# Side-chain swaps in a minibinder against a Streptomyces immunity protein

The target is an immunity protein 35 domain-containing protein from Streptomyces. Its binding site is built mostly from β-strands, one with an exposed backbone edge, and from the loops around them.

Target sequence: MFLREALRSALMVNDVPGLRLLQVGDCWDLVRTPADIGLLALAHLRATGATIGPVLYDKPNERLYYAIRTGTLGIWDDLPVRHLSSNSWLVAPGLELMDDWFGGWCELPDDSTLTDVDTLRAALSHPYVLAGQEEPSGACRRQTEYEEAGR

Starting binder, 91 residues: MSLEEAVAYAEKKFGVENLEANEREVEIAGLQPLKDGTQVKAEAVAFLVPEGDDTDVFYFIFDAKSGEVVKAAVVETRNGKSTLEEIPLPQ

Co-folded model of the target and the binder:
């Protein structure tokens, strides 16, 4: 069973927003990142044409979840991320909330595709991704004069 | 109701013991509504109780700041199909 199908059949946790209880560690693990680092890594993966599995952006809590294969215990300790495996669940938006939920499923393949572990590690290890929200251009911008004023 | 009180209530109501021995990690994405409709950041815990070849899952969602339980439920599995039953807490 792949993650999109699991969401379709998952038990509804909350009757108001349609949240689903997703089991972790059976068919996939999750890597939780801070949103600033996770969004930069996702942009890198997209720019390099990498194969990307399910990705959940949780905007209120400022984090992303990347679905990866099981069996990666101990390889994540050098990165500012949390590895979720067997003994974990995620309360996540179901398919009925795709357009109405805060942030949401940025990537949700219609098959068993998962993000490659080495590729994800490489993206998360990129120097300015780890440094946080710095743009590679180094351009200095004023809040009210976004390059239009020519100051 | 605090998380400790809610767990004790569920243990008594369902005739189970020591739910904490089978604690599982639960991540909560998004915000959870309180009784008055206010949305808050929440945390959760889940506890697994074996039932033959299946596992019933008791879970509790609570306000991260106050510790007040927002929702309690049990997921029961029968013949490979699962159902969610809300646990109405006192108050």
């Amino acid at each position: 069973m792949f993650l999109r199908e699991a969401l379709r059949s998952a038990l509804m946790v909350n009757d108001v927003p349609g949240l689903r209880l997703l089991q972790v560690g059976d068919c996939w693990d999750l890597v939780r990142t801070p949103a600033d680092i996770g969004l930069l890594a996702l942009a890198h993966l997209r720019a390099t044409g990498a194969t990307i599995g399910p990705v959940l952006y949780d905007k209120p809590n400022e984090r992303l979840y990347y679905a990866i294969r099981t069996g990666t215990l101990g390889i994540w300790d050098d990165l500012p991320v949390r590895h979720l495996s067997s003994n974990s669940w995620l309360v996540a938006p179901g398919l009925e909330l795709m357009d109405d939920w805060f942030g949401g499923w940025c990537e949700l393949p219609d098959d068993s595709t998962l993000t490659d572990v080495d590729t994800l590690r490489a993206a998360l290890s990129h120097p300015y991704v780890l440094a946080g929200q710095e743009e590679p251009s180094g351009a200095c911008r004023r809040q009210t004069e976004y390059e239009e004023a020519g100051r | 109701m605090s998380l400790e009180e809610a767990v004790a209530y569920a243990e008594k109501k369902f005739g189970v013991e020591n739910l904490e021995a089978n604690e599982r990690e639960v991540e909560i994405a998004g915000l959870q509504p309180l009784k008055d409709g206010t949305q808050v950041k929440a945390e959760a815990v889940a506890f697994l109780v074996p039932e033959g070849d299946d596992t019933d899952v008791f879970y509790f969602i609570f306000d991260a700041k106050s510790g007040e339980v927002v929702k309690a439920a049990v997921v029961e599995t029968r013949n490979g199909k699962s159902t969610l039953e809300e646990i109405p807490l006192p108050q």

None of these binders has been made or assayed, so all structures and binding effects are predictions.

The binder's first strand pairs with the exposed edge through backbone hydrogen bonds to target Asn87, Trp89 and Val91, then turns into a loop beside target Asp58 and Pro60. Each trial alters the parent, meaning the best design so far, and its swaps are carried forward only if predicted binding improves.

## Trial 1: A29K

Binder Ala29, at the end of the first strand, rests against target Asp58 and Trp101 and pairs its backbone with Val91. The A29K variant is predicted to be a weaker binder than the parent. It has no reliable placement on the target, so its contacts are unknown. Lysine could in principle pair with aspartate, but there is probably too little room for it here.

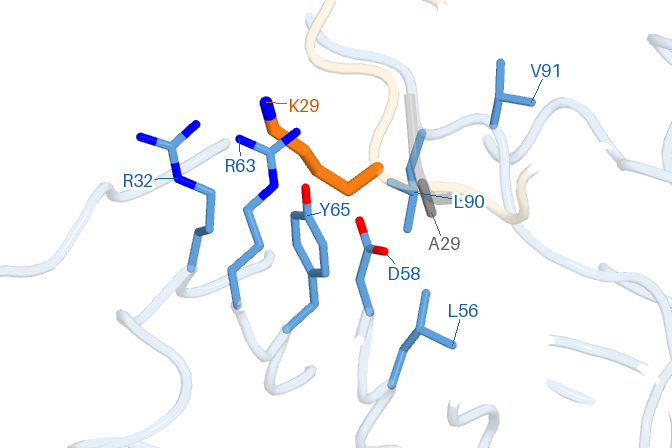
A29K laid onto the parent's pose, with the old side chain gray, the new one orange and target residues, including Leu56, Asp58 and Val91, blue. The close-ups each come from a single predicted structure, whose polar contacts are dashed; only those that persist from model to model count as bonds in the text.

## Trial 2: L31R and L84R

Binder Leu31, in the loop, touches target Pro60, while binder Leu84, in the seventh strand, touches target Val13. The double variant is expected to show weaker binding than the parent. How it would dock is uncertain. Both swaps put a charge where a nonpolar contact was, and either could be responsible.

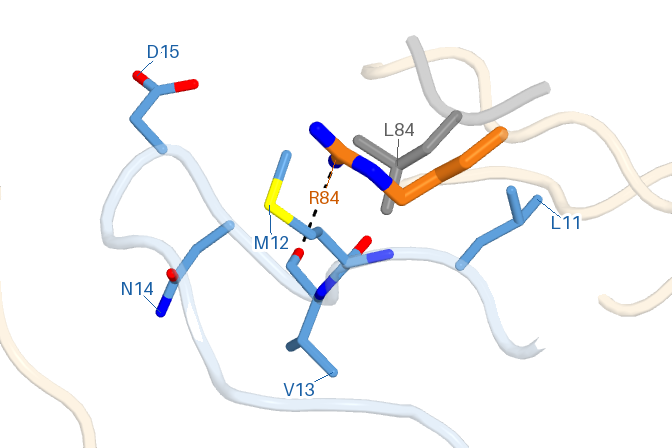
The binder's L84R swap, with target Leu11, Val13 and Asp15.

## Trial 3: A29L

This swap puts a larger, uncharged side chain in place of binder Ala29, next to target Asp58 and Trp101. By prediction, the variant should bind less tightly than the parent. No dependable complex emerges. Since leucine and lysine both fare poorly, bulk is a likelier cause than charge.

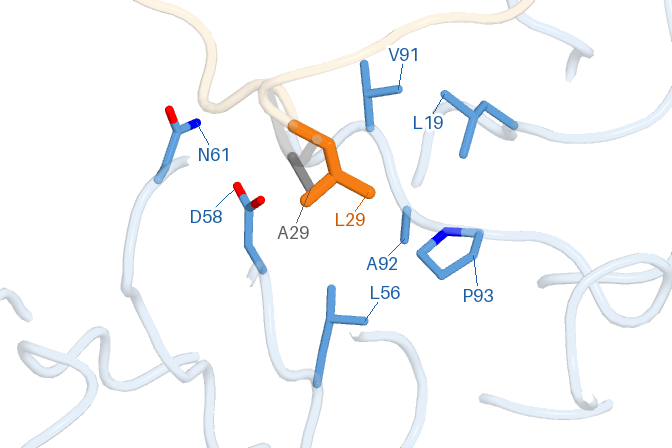
A29L, with target Leu56, Asp58 and Val91.

## Trial 4: A29G and L31F

Binder Ala29 loses the methyl group beside target Asp58 and Trp101, and binder Leu31, on target Pro60, becomes aromatic. For this binder, the pair is predicted to hinder binding. The new contacts cannot be assigned. Glycine may loosen the strand and phenylalanine may fit poorly, but this trial cannot separate the two effects.

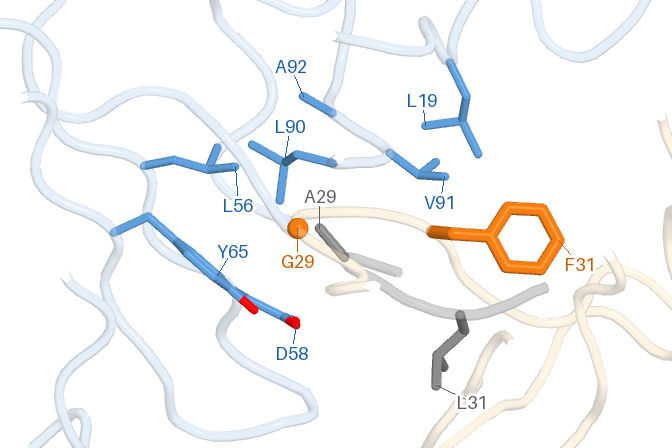
A29G and L31F, with target Leu56, Asp58 and Val91.

## Trial 5: S82F

Binder Ser82, in the seventh strand, only grazes target Leu11. As modelled, the S82F variant underperforms the parent. Its position on the target is unresolved, and the serine's marginal contact does not explain the loss.

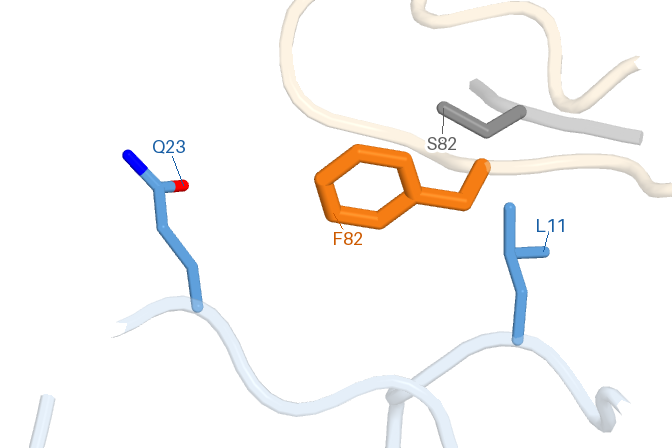
S82F laid onto the parent's pose, with target Leu11 and Gln23.

## Trial 6: L31F

Here phenylalanine replaces binder Leu31, the neighbor of target Pro60, with no accompanying swap. The variant is computed to be a weaker binder than the parent. It finds no convincing fit, perhaps because a rigid ring sits against the proline less well than leucine does. L31F could therefore account for trial 4, leaving the effect of A29G unknown.

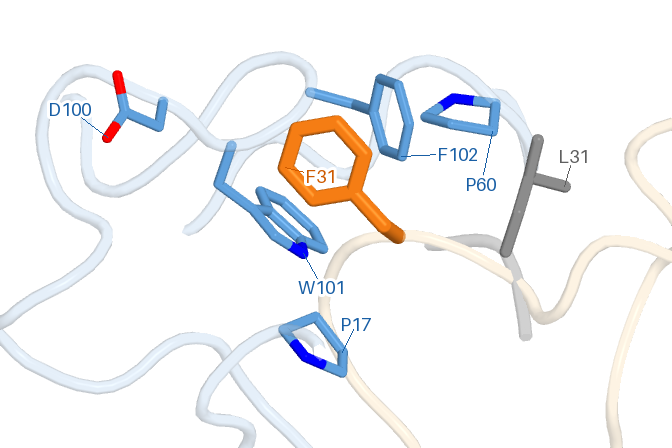
L31F laid onto the parent's pose, with target Pro60, Trp101 and Phe102.

## Trial 7: G30S

Binder Gly30 opens the loop, and its backbone hydrogen-bonds to target Asp58 and Asn61. The G30S variant is expected to show weaker binding than the parent. Its bound arrangement is unclear. Glycine reaches backbone angles that are costly for other residues, and this turn may need them.

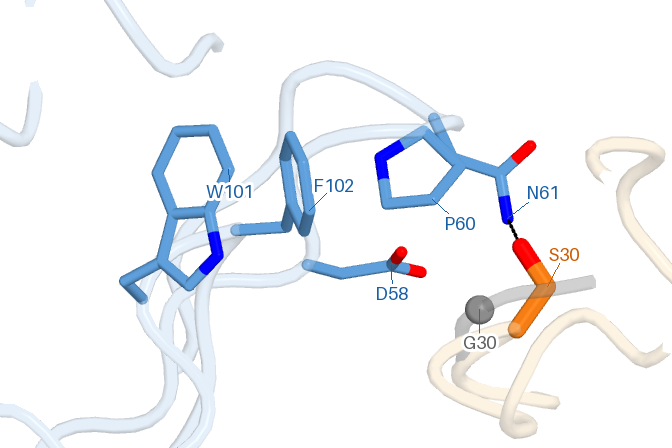
G30S, with target Asp58, Pro60 and Asn61.

## Trial 8: E27K and Y59H

Binder Glu27, in the first strand, forms salt bridges with target Arg32 and Arg63, hydrogen-bonds to Tyr65 and lies against the target's Leu84 and Leu90. Binder Tyr59, in the fifth strand, has no consistent partner in this parent. The variant should, by prediction, bind less tightly than the parent. It cannot be placed with confidence. A lysine facing two arginines is the obvious suspect, although Y59H may contribute.

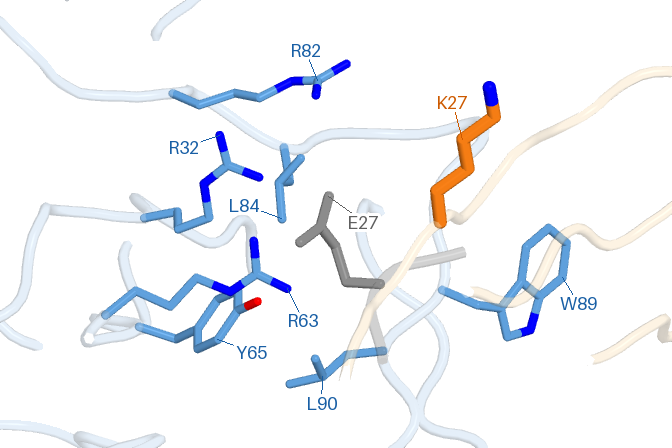
E27K laid onto the parent's pose, with target Arg32, Arg63 and Tyr65.

## Trial 9: L31V

Binder Leu31, which leans on target Pro60, becomes the shorter, β-branched valine. The swap is predicted to hinder binding relative to the parent. No trustworthy geometry is available. Valine may fall short of the proline or strain the loop, and together with L31F it suggests that being nonpolar is not enough here.

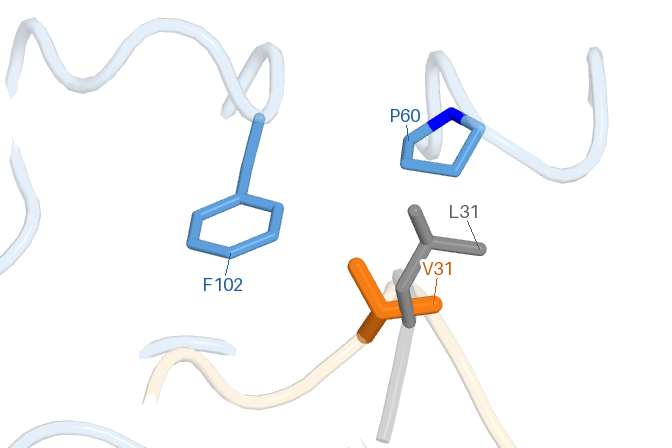
L31V, with target Pro60 and Phe102.

## Trial 10: A29Y and P33Y

Tyrosines replace binder Ala29, beside target Asp58 and Trp101, and binder Pro33, a second-strand residue with no lasting target contact. In the prediction, this binder underperforms the parent. Its interface is undefined. Crowding at position 29 would agree with the earlier trials, but losing the proline could also matter.

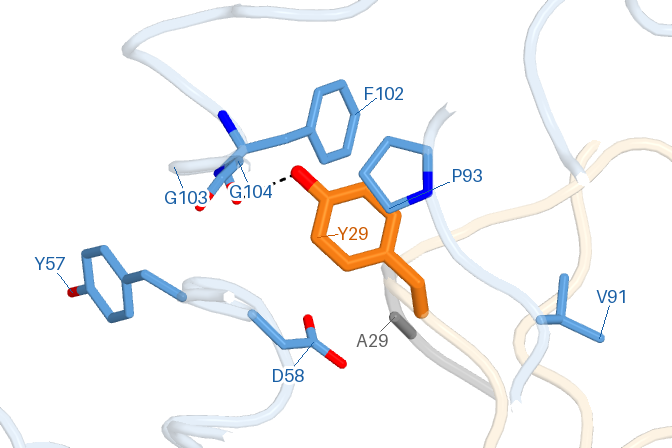
A29Y, with target Asp58, Val91, Pro93 and Phe102.

## Trial 11: G30L and L48V

Binder Gly30 bonds through its backbone to target Asp58 and Asn61, while binder Leu48, in the fourth strand, just brushes target Trp89. The double variant is predicted to be a weaker binder than the parent. It settles into no clear binding mode. A disturbed turn is plausible, as with G30S, though the part played by L48V is unknown.

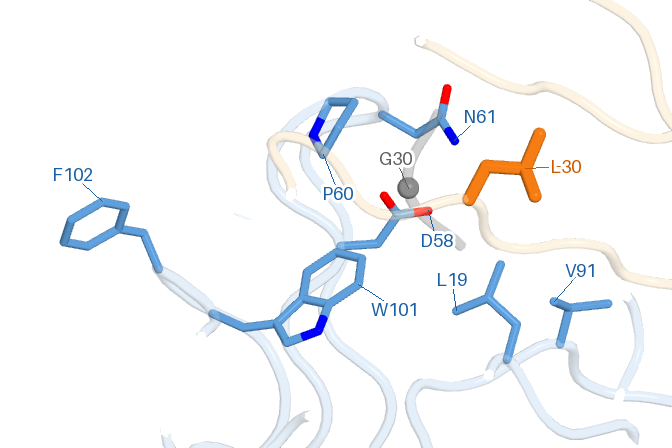
G30L, with target Asp58, Asn61 and Trp101.

## Trial 12: E27P

Besides its salt bridges to target Arg32 and Arg63, binder Glu27 pairs its backbone with target Trp89 and Val91. The E27P variant is expected to show weaker binding than the parent. No firm contacts can be described. Proline lacks both the carboxylate and the backbone NH, so it probably harms charge pairing and strand pairing together.

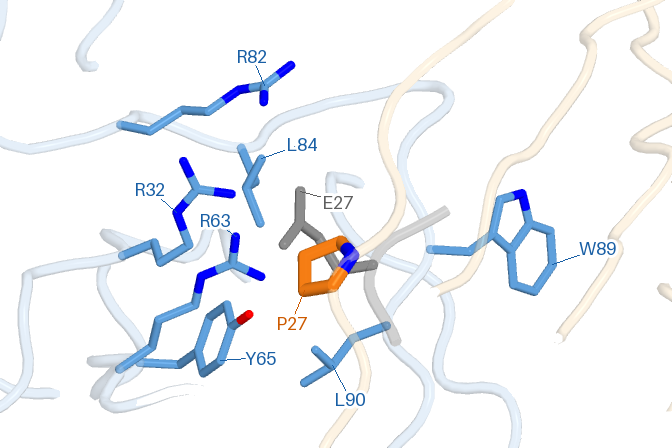
E27P, with target Arg32, Arg63, Tyr65 and Trp89.

## Trial 13: V26L

Binder Val26, in the first strand, sits against target Trp89. By prediction, the V26L variant should bind about as well as the parent, so valine stays. Leucine keeps the tryptophan contact and reaches target Val91, while binder Leu84 loses its contact with target Val13. The gain and loss may offset each other.

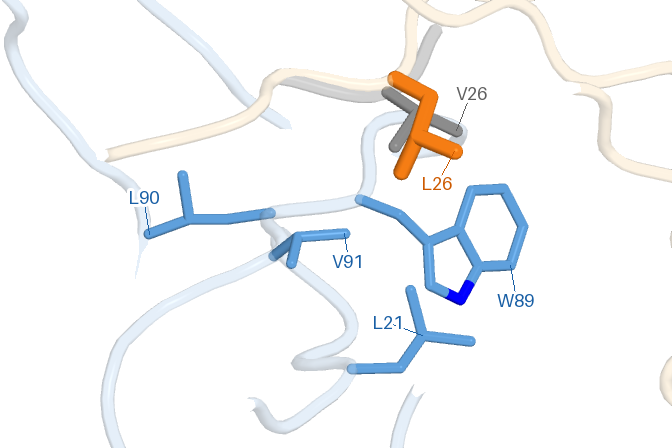
V26L, with target Leu21, Trp89 and Val91.

## Trial 14: L31K

Lysine replaces binder Leu31 next to target Pro60. For this binder, L31K is computed to hinder binding. Its docking remains uncertain. Aromatic, shorter and charged replacements all fall behind the parent, which suggests that leucine's particular shape suits this spot.

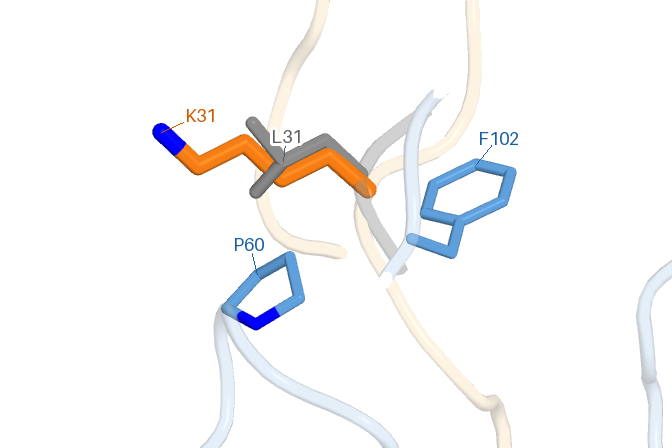
L31K, with target Pro60 and Phe102.

## Trial 15: G30M

Flexible methionine replaces binder Gly30, the backbone partner of target Asp58 and Asn61. The modelled variant underperforms the parent and yields no well-defined complex. Small polar and larger nonpolar residues share this outcome, so the turn may not tolerate a side chain at all.

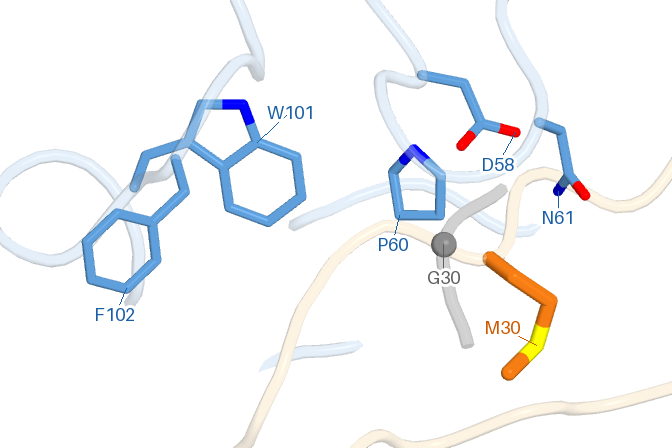
G30M, with target Asp58, Pro60 and Asn61.

## Trial 16: R24Q

Binder Arg24, early in the first strand, hydrogen-bonds to target Asn87 and lies against both Asn87 and Trp89. The R24Q variant is predicted to be a far stronger binder than the parent, and it becomes the new parent.

Gln24 itself only touches target Asn87. Elsewhere, binder Lys41 gains a hydrogen bond to the backbone of target Pro60, binder Lys71 meets target Val13, and binder Leu84 shifts from target Val13 to Leu11. The local contacts do not explain so large a gain. Removing a positive charge from a strand that binds near several target arginines may let the whole binder seat better.

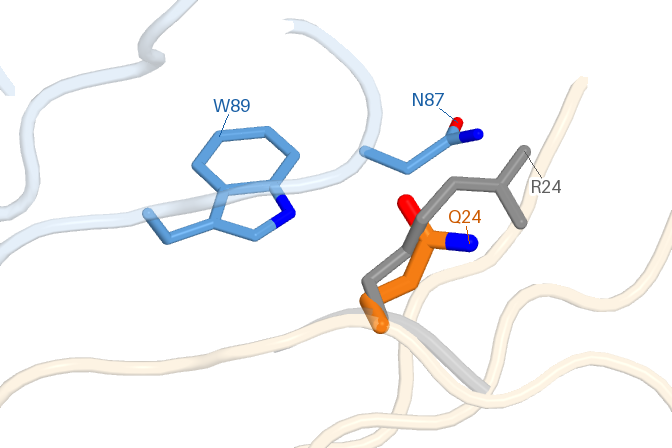
R24Q, with target Asn87 and Trp89.

## Trial 17: Y59F

In the parent carrying R24Q, binder Tyr59 rests on target Leu21 and Trp89, and this swap removes only its hydroxyl. The Y59F variant is expected to show stronger binding than the parent, and the swap is kept.

Phe59 touches the same residues. Binder Gln24 now hydrogen-bonds to target Asn87 and Trp89, and binder Val57 also meets that tryptophan. Burying a hydroxyl without a partner is costly, so the plain ring probably suits this nonpolar patch better.

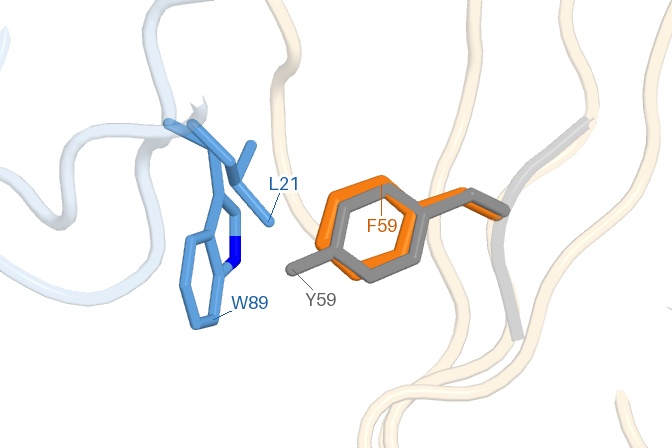
Y59F, with target Leu21 and Trp89.

## Trial 18: Q32F and Q39L

In the current parent, binder Gln32, in the second strand, skims target Asn14 and Leu19, and binder Gln39, in the third, hardly reaches target Phe102. By prediction, the double variant should bind more tightly than the parent, and both swaps are kept.

Phe32 lies against target Val13, Asn14 and Leu19, and Leu39 against target Trp101 and Phe102. Binder Ala29 and Lys41 add packing with target Leu56 and Pro60 respectively, and the backbone of binder Leu31 bonds to target Trp101. In exchange, binder Glu27 loses its packing against target Arg32 while keeping the salt bridge, and binder Gly30 loses its bond to target Asn61. Covering more nonpolar surface likely outweighs these losses, though neither swap can be credited alone.

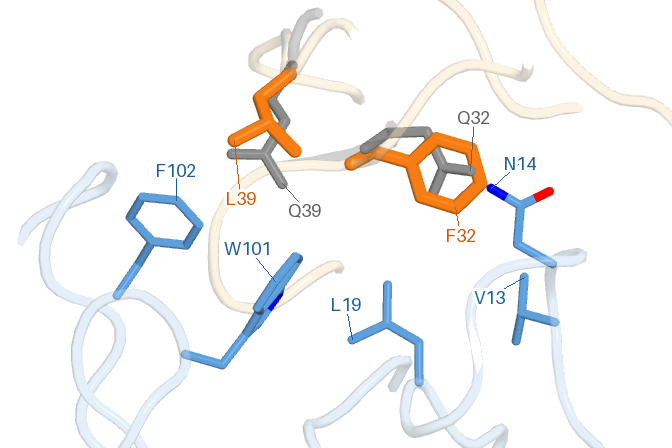
Q32F and Q39L, with target Val13, Asn14, Leu19, Trp101 and Phe102.

## The resulting design

The best design carries R24Q, Q32F, Q39L and Y59F. It is predicted to bind far better than the start, with a confidently modelled interface.

Final sequence: MSLEEAVAYAEKKFGVENLEANEQEVEIAGLFPLKDGTLVKAEAVAFLVPEGDDTDVFFFIFDAKSGEVVKAAVVETRNGKSTLEEIPLPQ

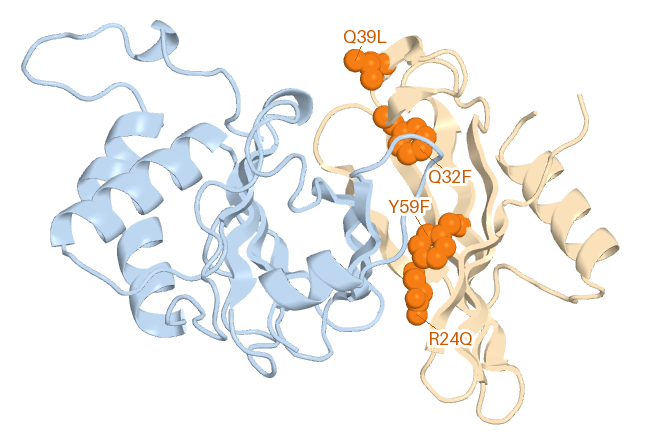
The whole final complex, with the target pale blue, the binder pale orange and the side chains that differ from the start as orange spheres.

## What this target wants from a binder

The predictions favor a binder strand paired with target Asn87, Trp89 and Val91, carrying acidic side chains toward the target's arginines. Binder Glu25 meets target Arg82, and binder Glu27 meets target Arg32 and Arg63. Glutamine is strongly preferred to arginine at binder position 24, while position 26 accepts valine or leucine. Where the binder strand turns, the favored residues are a small Ala29, a flexible Gly30 and Leu31, which fits against target Pro60.

Around this strand, the predictions favor nonpolar side chains on nonpolar patches. Binder Phe59 covers target Leu21 and Trp89, while binder Phe32 and Leu39, assessed only together, cover target Val13, Leu19, Trp101 and Phe102.

In the binder, the predictions argue against bulk at position 29, a side chain at 30, replacing leucine at 31, proline at 27 and phenylalanine at 82. Positive charge at binder positions 27 and 84 also looks unfavorable, though that evidence comes only from paired swaps.